Student: The target is acyl carrier protein from Naegleria: MLNRLARASRGIHHQISTPLIINQTRFYSNSPSYPKNVIEQKVIEILTKHDNIKTTPTGTSHLVKDLGLDSLDSAEIIHEVENEFVLEINDDVAFQLQSVPQIVEFVYKETHHH

The starting design is a 92-residue minibinder: SLNITYPGEYELKNPPPDDEEKLKEKIKETNFNDLSDEEMVEKLKEIFYNMGPEEVEAEIIYKGEKLKVRFYYSIKEKDGKLYYRYLIRIRR

Where do they meet?

Tutor: Mainly along an acidic, largely helical stretch of the target, from Asp70 to Phe95. The binder's strands cover the target's Leu72 and Ala75 and present basic side chains to the surrounding carboxylates. All structures and binding effects here are computed, not measured. Each trial makes substitutions in the reference, the best binder so far.

Student: The binder's Glu57, on strand 2, lies near the target's like-charged Asp91. How does Glu57Pro change binding?

Tutor: It leaves predicted binding about as is. Proline makes no lasting contact, and the binder docks differently. Any relief from repulsion may be offset by proline's poor fit in a strand.

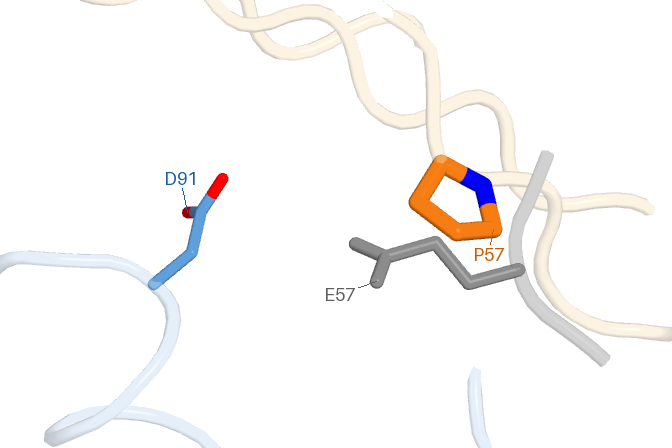
Glu57Pro near the target's Asp91, with the old side chain gray, the new one orange and target residues blue. Each close-up shows one of several predicted models, with close polar atoms joined by dashes; some don't hold up in repeat predictions, and the text doesn't count them.

Student: Glu55 grazes the target's Ser71 and Phe95. On strand 4, Arg89 forms salt bridges with the target's Glu82 and Asp91, and Arg91 with that same aspartate. Does Glu55Asp+Arg89Ser+Arg91Met gain or lose affinity?

Tutor: It loses predicted affinity, and its placement is uncertain. Removing positive charge opposite acids is a plausible cause, though no single substitution can be blamed.

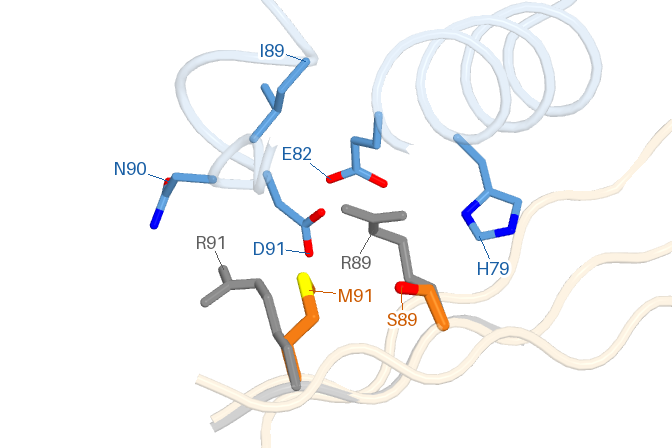
Arg89Ser and Arg91Met, overlaid on the earlier pose, near the target's Glu82 and Asp91.

Student: Is Arg91Asn alone, giving up the charge beside the target's Asp91, harmful or helpful?

Tutor: Roughly neutral in the prediction, though without a reliable pose. That tentatively suggests this arginine is dispensable.

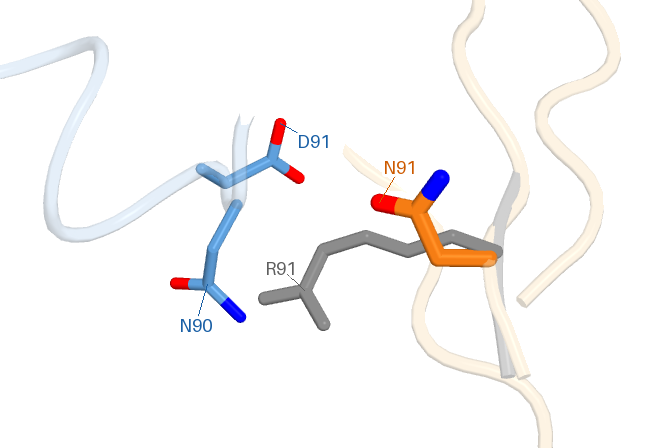
Arg91Asn, overlaid on the earlier pose, near the target's Asn90 and Asp91.

Student: Ser74, on strand 3, hydrogen-bonds to the target's Asp70. What does Ser74Gly do?

Tutor: Predicted binding hardly changes. Glycine only brushes the target's Leu72, and the binder shifts, losing the hydrogen bond from its Ser1 to the target's Glu88. The serine hydroxyl seems inessential.

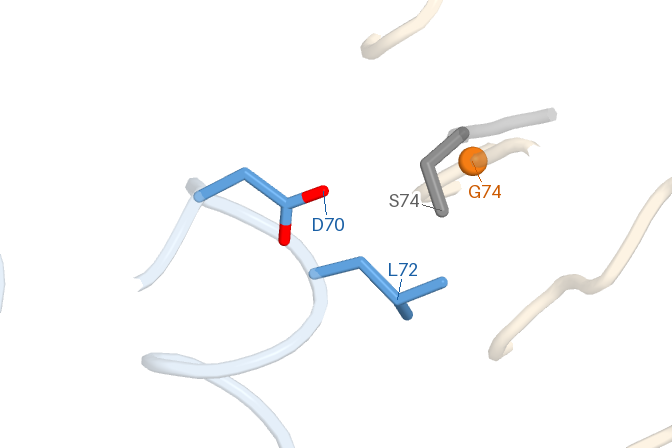
Ser74Gly beside the target's Asp70 and Leu72.

Student: Does Glu55His, on strand 2 where glutamate skims the target's Ser71 and Phe95, raise or lower affinity?

Tutor: Neither, as modelled. Histidine rests against the target's Phe95, and a shift adds salt bridges from the binder's Arg70 and Arg91 to the target's Asp92 and Glu82, respectively. Why these bring no benefit is unclear.

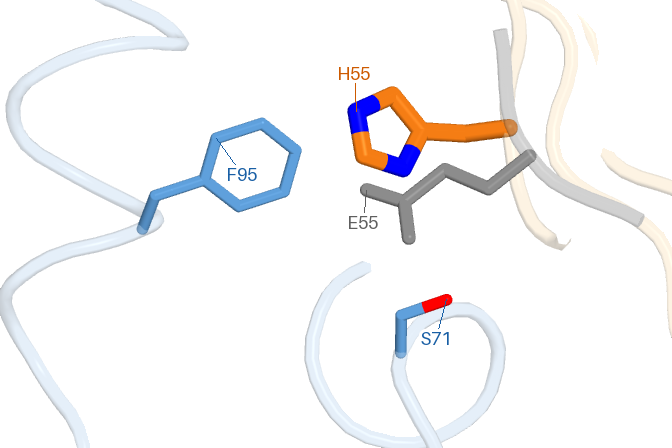
Glu55His beside the target's Ser71 and Phe95.

Student: Leu87, on strand 4, nestles against the target's Leu72, Ala75 and Glu76. Does Leu87Tyr help or harm the complex?

Tutor: It is predicted to harm it, and no dependable pose emerges. Tyrosine is probably too bulky for a spot so close to the target's helix.

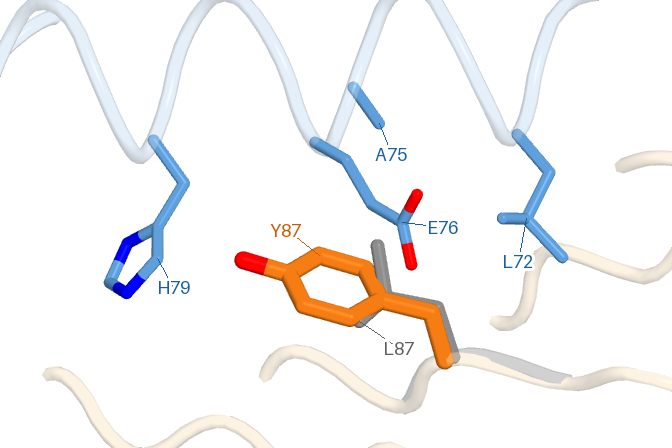
Leu87Tyr, overlaid on the earlier pose, against the target's Leu72, Ala75, Glu76 and His79.

Student: Lys76, on strand 3, hydrogen-bonds to the target's Asn52. How does Lys76His affect binding?

Tutor: Computed binding stays about level. Histidine finds no steady partner and the binder sits differently, so lysine's hydrogen bond may be worth little.

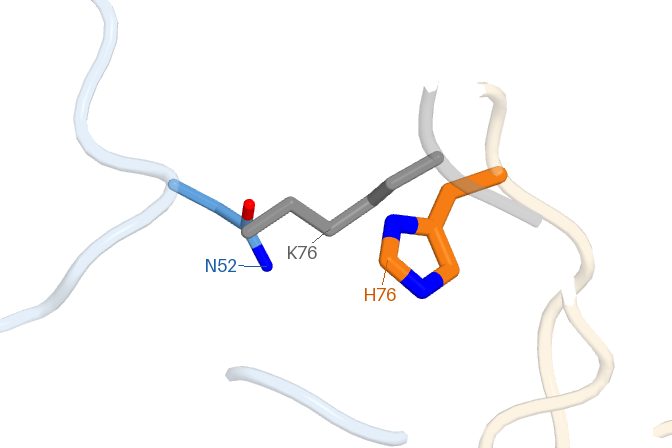
Lys76His near the target's Asn52.

Student: Does Ser74Trp, replacing the serine bonded to the target's Asp70, gain or lose affinity?

Tutor: It loses predicted affinity, with no trustworthy placement. Since glycine is tolerated here, crowding by the large indole ring is the likely problem.

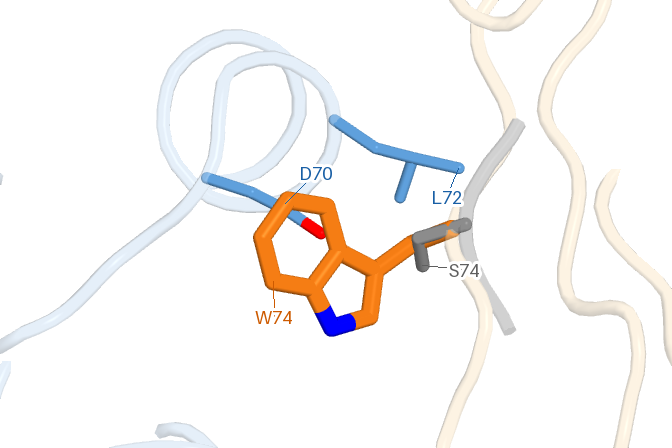
Ser74Trp, overlaid on the earlier pose, beside the target's Asp70 and Leu72.

Student: Tyr72, on strand 3, covers the target's Ser71, Leu72 and Ala75. Tyr86 grazes that leucine, and Glu55 the target's Ser71 and Phe95. Is Glu55Leu+Tyr72Gly+Tyr86Val harmful or helpful?

Tutor: Harmful, by prediction, and the pose is unresolved. Stripping the binder's Tyr72 ring from a nonpolar patch is the natural suspect, but that substitution is not isolated.

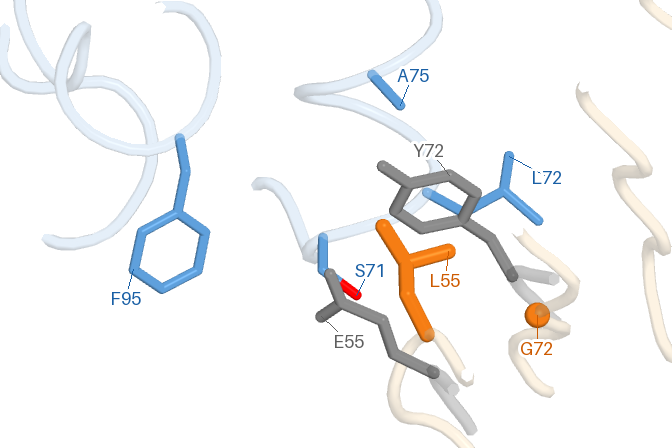
Tyr72Gly and Glu55Leu, overlaid on the earlier pose, near the target's Ser71, Leu72, Ala75 and Phe95.

Student: Asn3, on strand 1, hydrogen-bonds to the target's Glu82. What does Asn3Asp do to binding?

Tutor: It leaves predicted binding much the same. One might expect repulsion between the acids, but the pose is too uncertain to interpret.

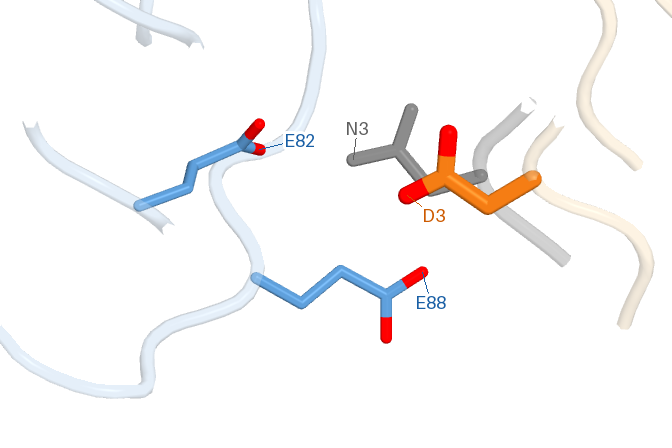
Asn3Asp, overlaid on the earlier pose, near the target's Glu82 and Glu88.

Student: Does Lys76Arg, replacing the lysine bonded to the target's Asn52, raise or lower affinity?

Tutor: It raises predicted affinity and becomes the reference. Arginine lies against the target's Asn52 and forms salt bridges with its Asp70 and Asp73. As the pose shifts, the binder's Ser74 meets the target's Leu72, and the binder's Arg85 trades the target's Asp73 for Asp51. The broad, charged guanidinium probably spans these acids better than lysine or histidine can.

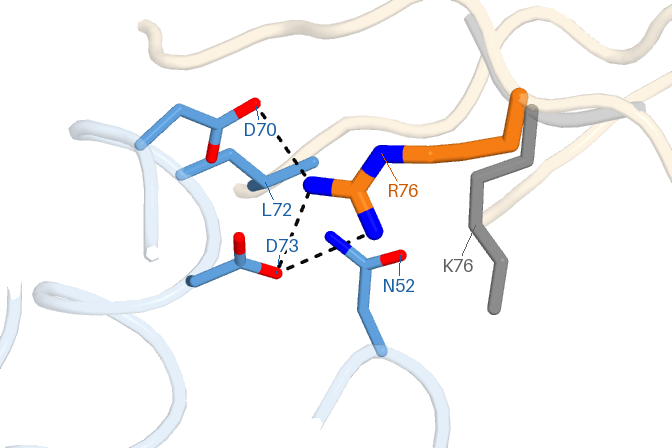
Lys76Arg among the target's Asn52, Asp70, Leu72 and Asp73, with the old binder overlaid on the new pose.

Student: Tyr86, on strand 4, only skims the target's Leu72. Does Tyr86Phe help or harm?

Tutor: It helps in the prediction and is carried forward. Phenylalanine's contact is just as faint, but the binder shifts, bringing its Ile4, Tyr10 and Glu38 against the target's Ile22, Gln15 and Leu20, respectively. Removing the hydroxyl may act indirectly, through the binder's own packing.

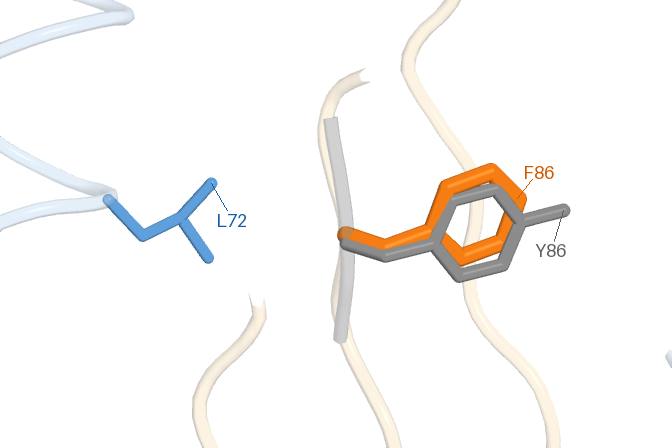
Tyr86Phe near the target's Leu72, with the old binder overlaid on the new pose.

Student: Pro7, on strand 1, leans on the target's Ile21. How does Pro7Gln change binding?

Tutor: Very little, as computed, so proline stays. Glutamine lightly touches the target's Ile16 to Thr18, Glu76 and His79, while a shift costs packing on its Leu20 and Phe95. Gains and losses may cancel.

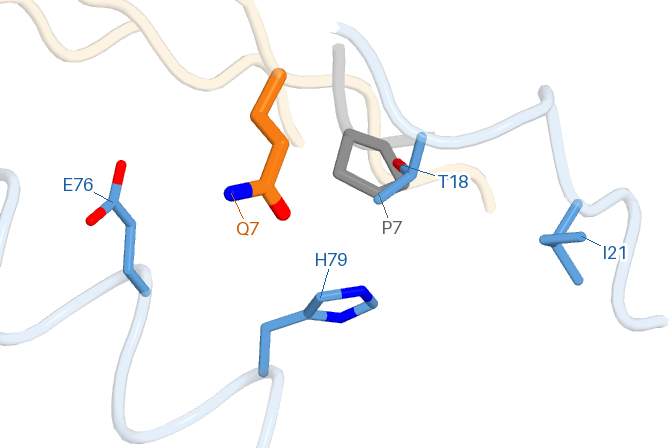
Pro7Gln near the target's Thr18, Ile21, Glu76 and His79.

Student: Besides Pro7 on the target's Ile21, Glu9 grazes the target's Ile16 and Thr18, and Lys45, on helix 2, its Gln15. Does Pro7Gln+Glu9Gln+Lys45Arg gain or lose affinity?

Tutor: It gains a great deal of predicted affinity and becomes the reference. The binder's Gln7 brushes the target's Pro19, Glu76 and His79, while the other new residues hold no steady contact. The pose shifts, shedding packing on the target's Leu20 and Ile22, and the binder's Asn3 and Thr5 gain hydrogen bonds to the target's Glu88 and His79, respectively. Less negative charge may suit this acidic target, but no substitution earns individual credit, and Pro7Gln alone is neutral.

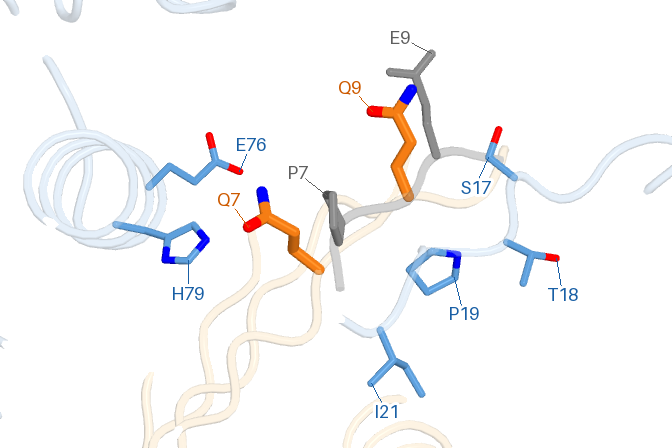
Pro7Gln and Glu9Gln near the target's Thr18, Pro19, Ile21, Glu76 and His79.

Student: Asn50, on helix 2, has no lasting contact with the target. Is Asn50Glu harmful or helpful?

Tutor: Harmful, the prediction says, so the reference stands. The pose shifts, but glutamate has no steady partner either. Contacts don't explain the loss, though longer-range repulsion might.

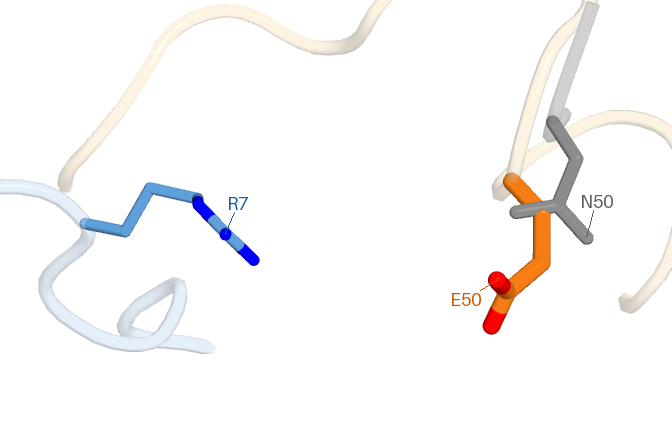
Asn50Glu with the target's Arg7.

Student: Thr5 packs against and hydrogen-bonds to the target's His79, and Tyr10 skims its Ile16. Arg89 pairs with the target's Glu82 and Asp91 and bonds to its Ile89 backbone. What does Thr5His+Tyr10Gln+Arg89Tyr do?

Tutor: It sharply erodes predicted binding. The binder's His5 and Tyr89 both lie against the target's His79, Tyr89 hydrogen-bonds to the target's Glu82, and Gln10 grazes the target's Leu5. Arg89's salt bridges vanish, as do the hydrogen bonds from Thr5 and Asn3. New packing probably cannot replace that polar network, though the blame cannot be divided.

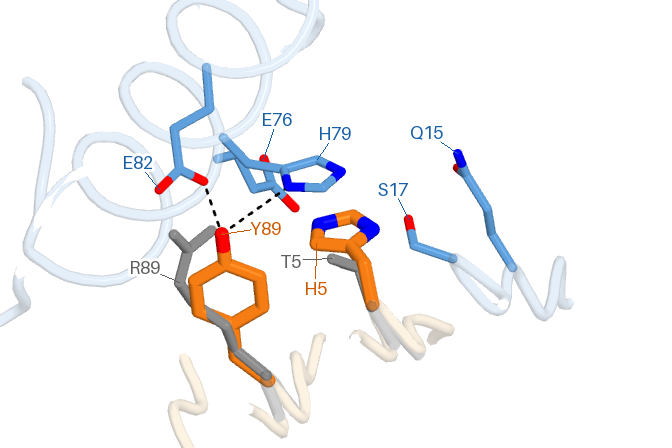
Arg89Tyr and Thr5His near the target's Glu76, His79 and Glu82, with the old binder overlaid on the new pose.

Student: Which design is best overall?

Tutor: The one carrying Pro7Gln+Glu9Gln+Lys45Arg+Lys76Arg+Tyr86Phe. Its interface is confidently modelled, and it is predicted to bind far better than the start.

Its sequence is: SLNITYQGQYELKNPPPDDEEKLKEKIKETNFNDLSDEEMVEKLREIFYNMGPEEVEAEIIYKGEKLKVRFYYSIREKDGKLYYRFLIRIRR

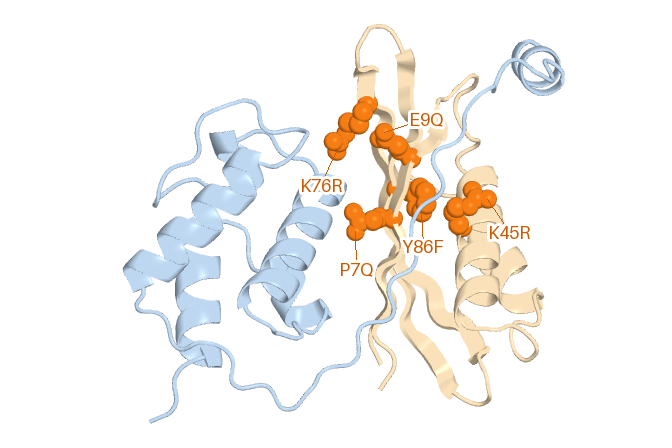
The whole final complex, with the target pale blue, the binder pale orange and side chains that differ from the start as orange spheres.

Student: What does this target want from a binder?

Tutor: The predictions favor a snug nonpolar center ringed by arginines. The binder's Tyr72 and Leu87 cover the target's helix around Leu72 and Ala75, and position 74 should stay small. Binder Arg76 engages the target's Asp70 and Asp73, Arg85 its Asp51 and Glu76, and Arg89 its Glu82 and Asp91. Small polar residues at binder positions 3 and 5 bond to the target's Glu88 and His79.

The predictions also favor phenylalanine at binder position 86 and, as a set, Gln7, Gln9 and Arg45. They argue against bulky rings at 74 or 87 and glutamate at 50. Removing the binder's Tyr72 or Arg89 looks risky too, although that evidence comes only from combined substitutions.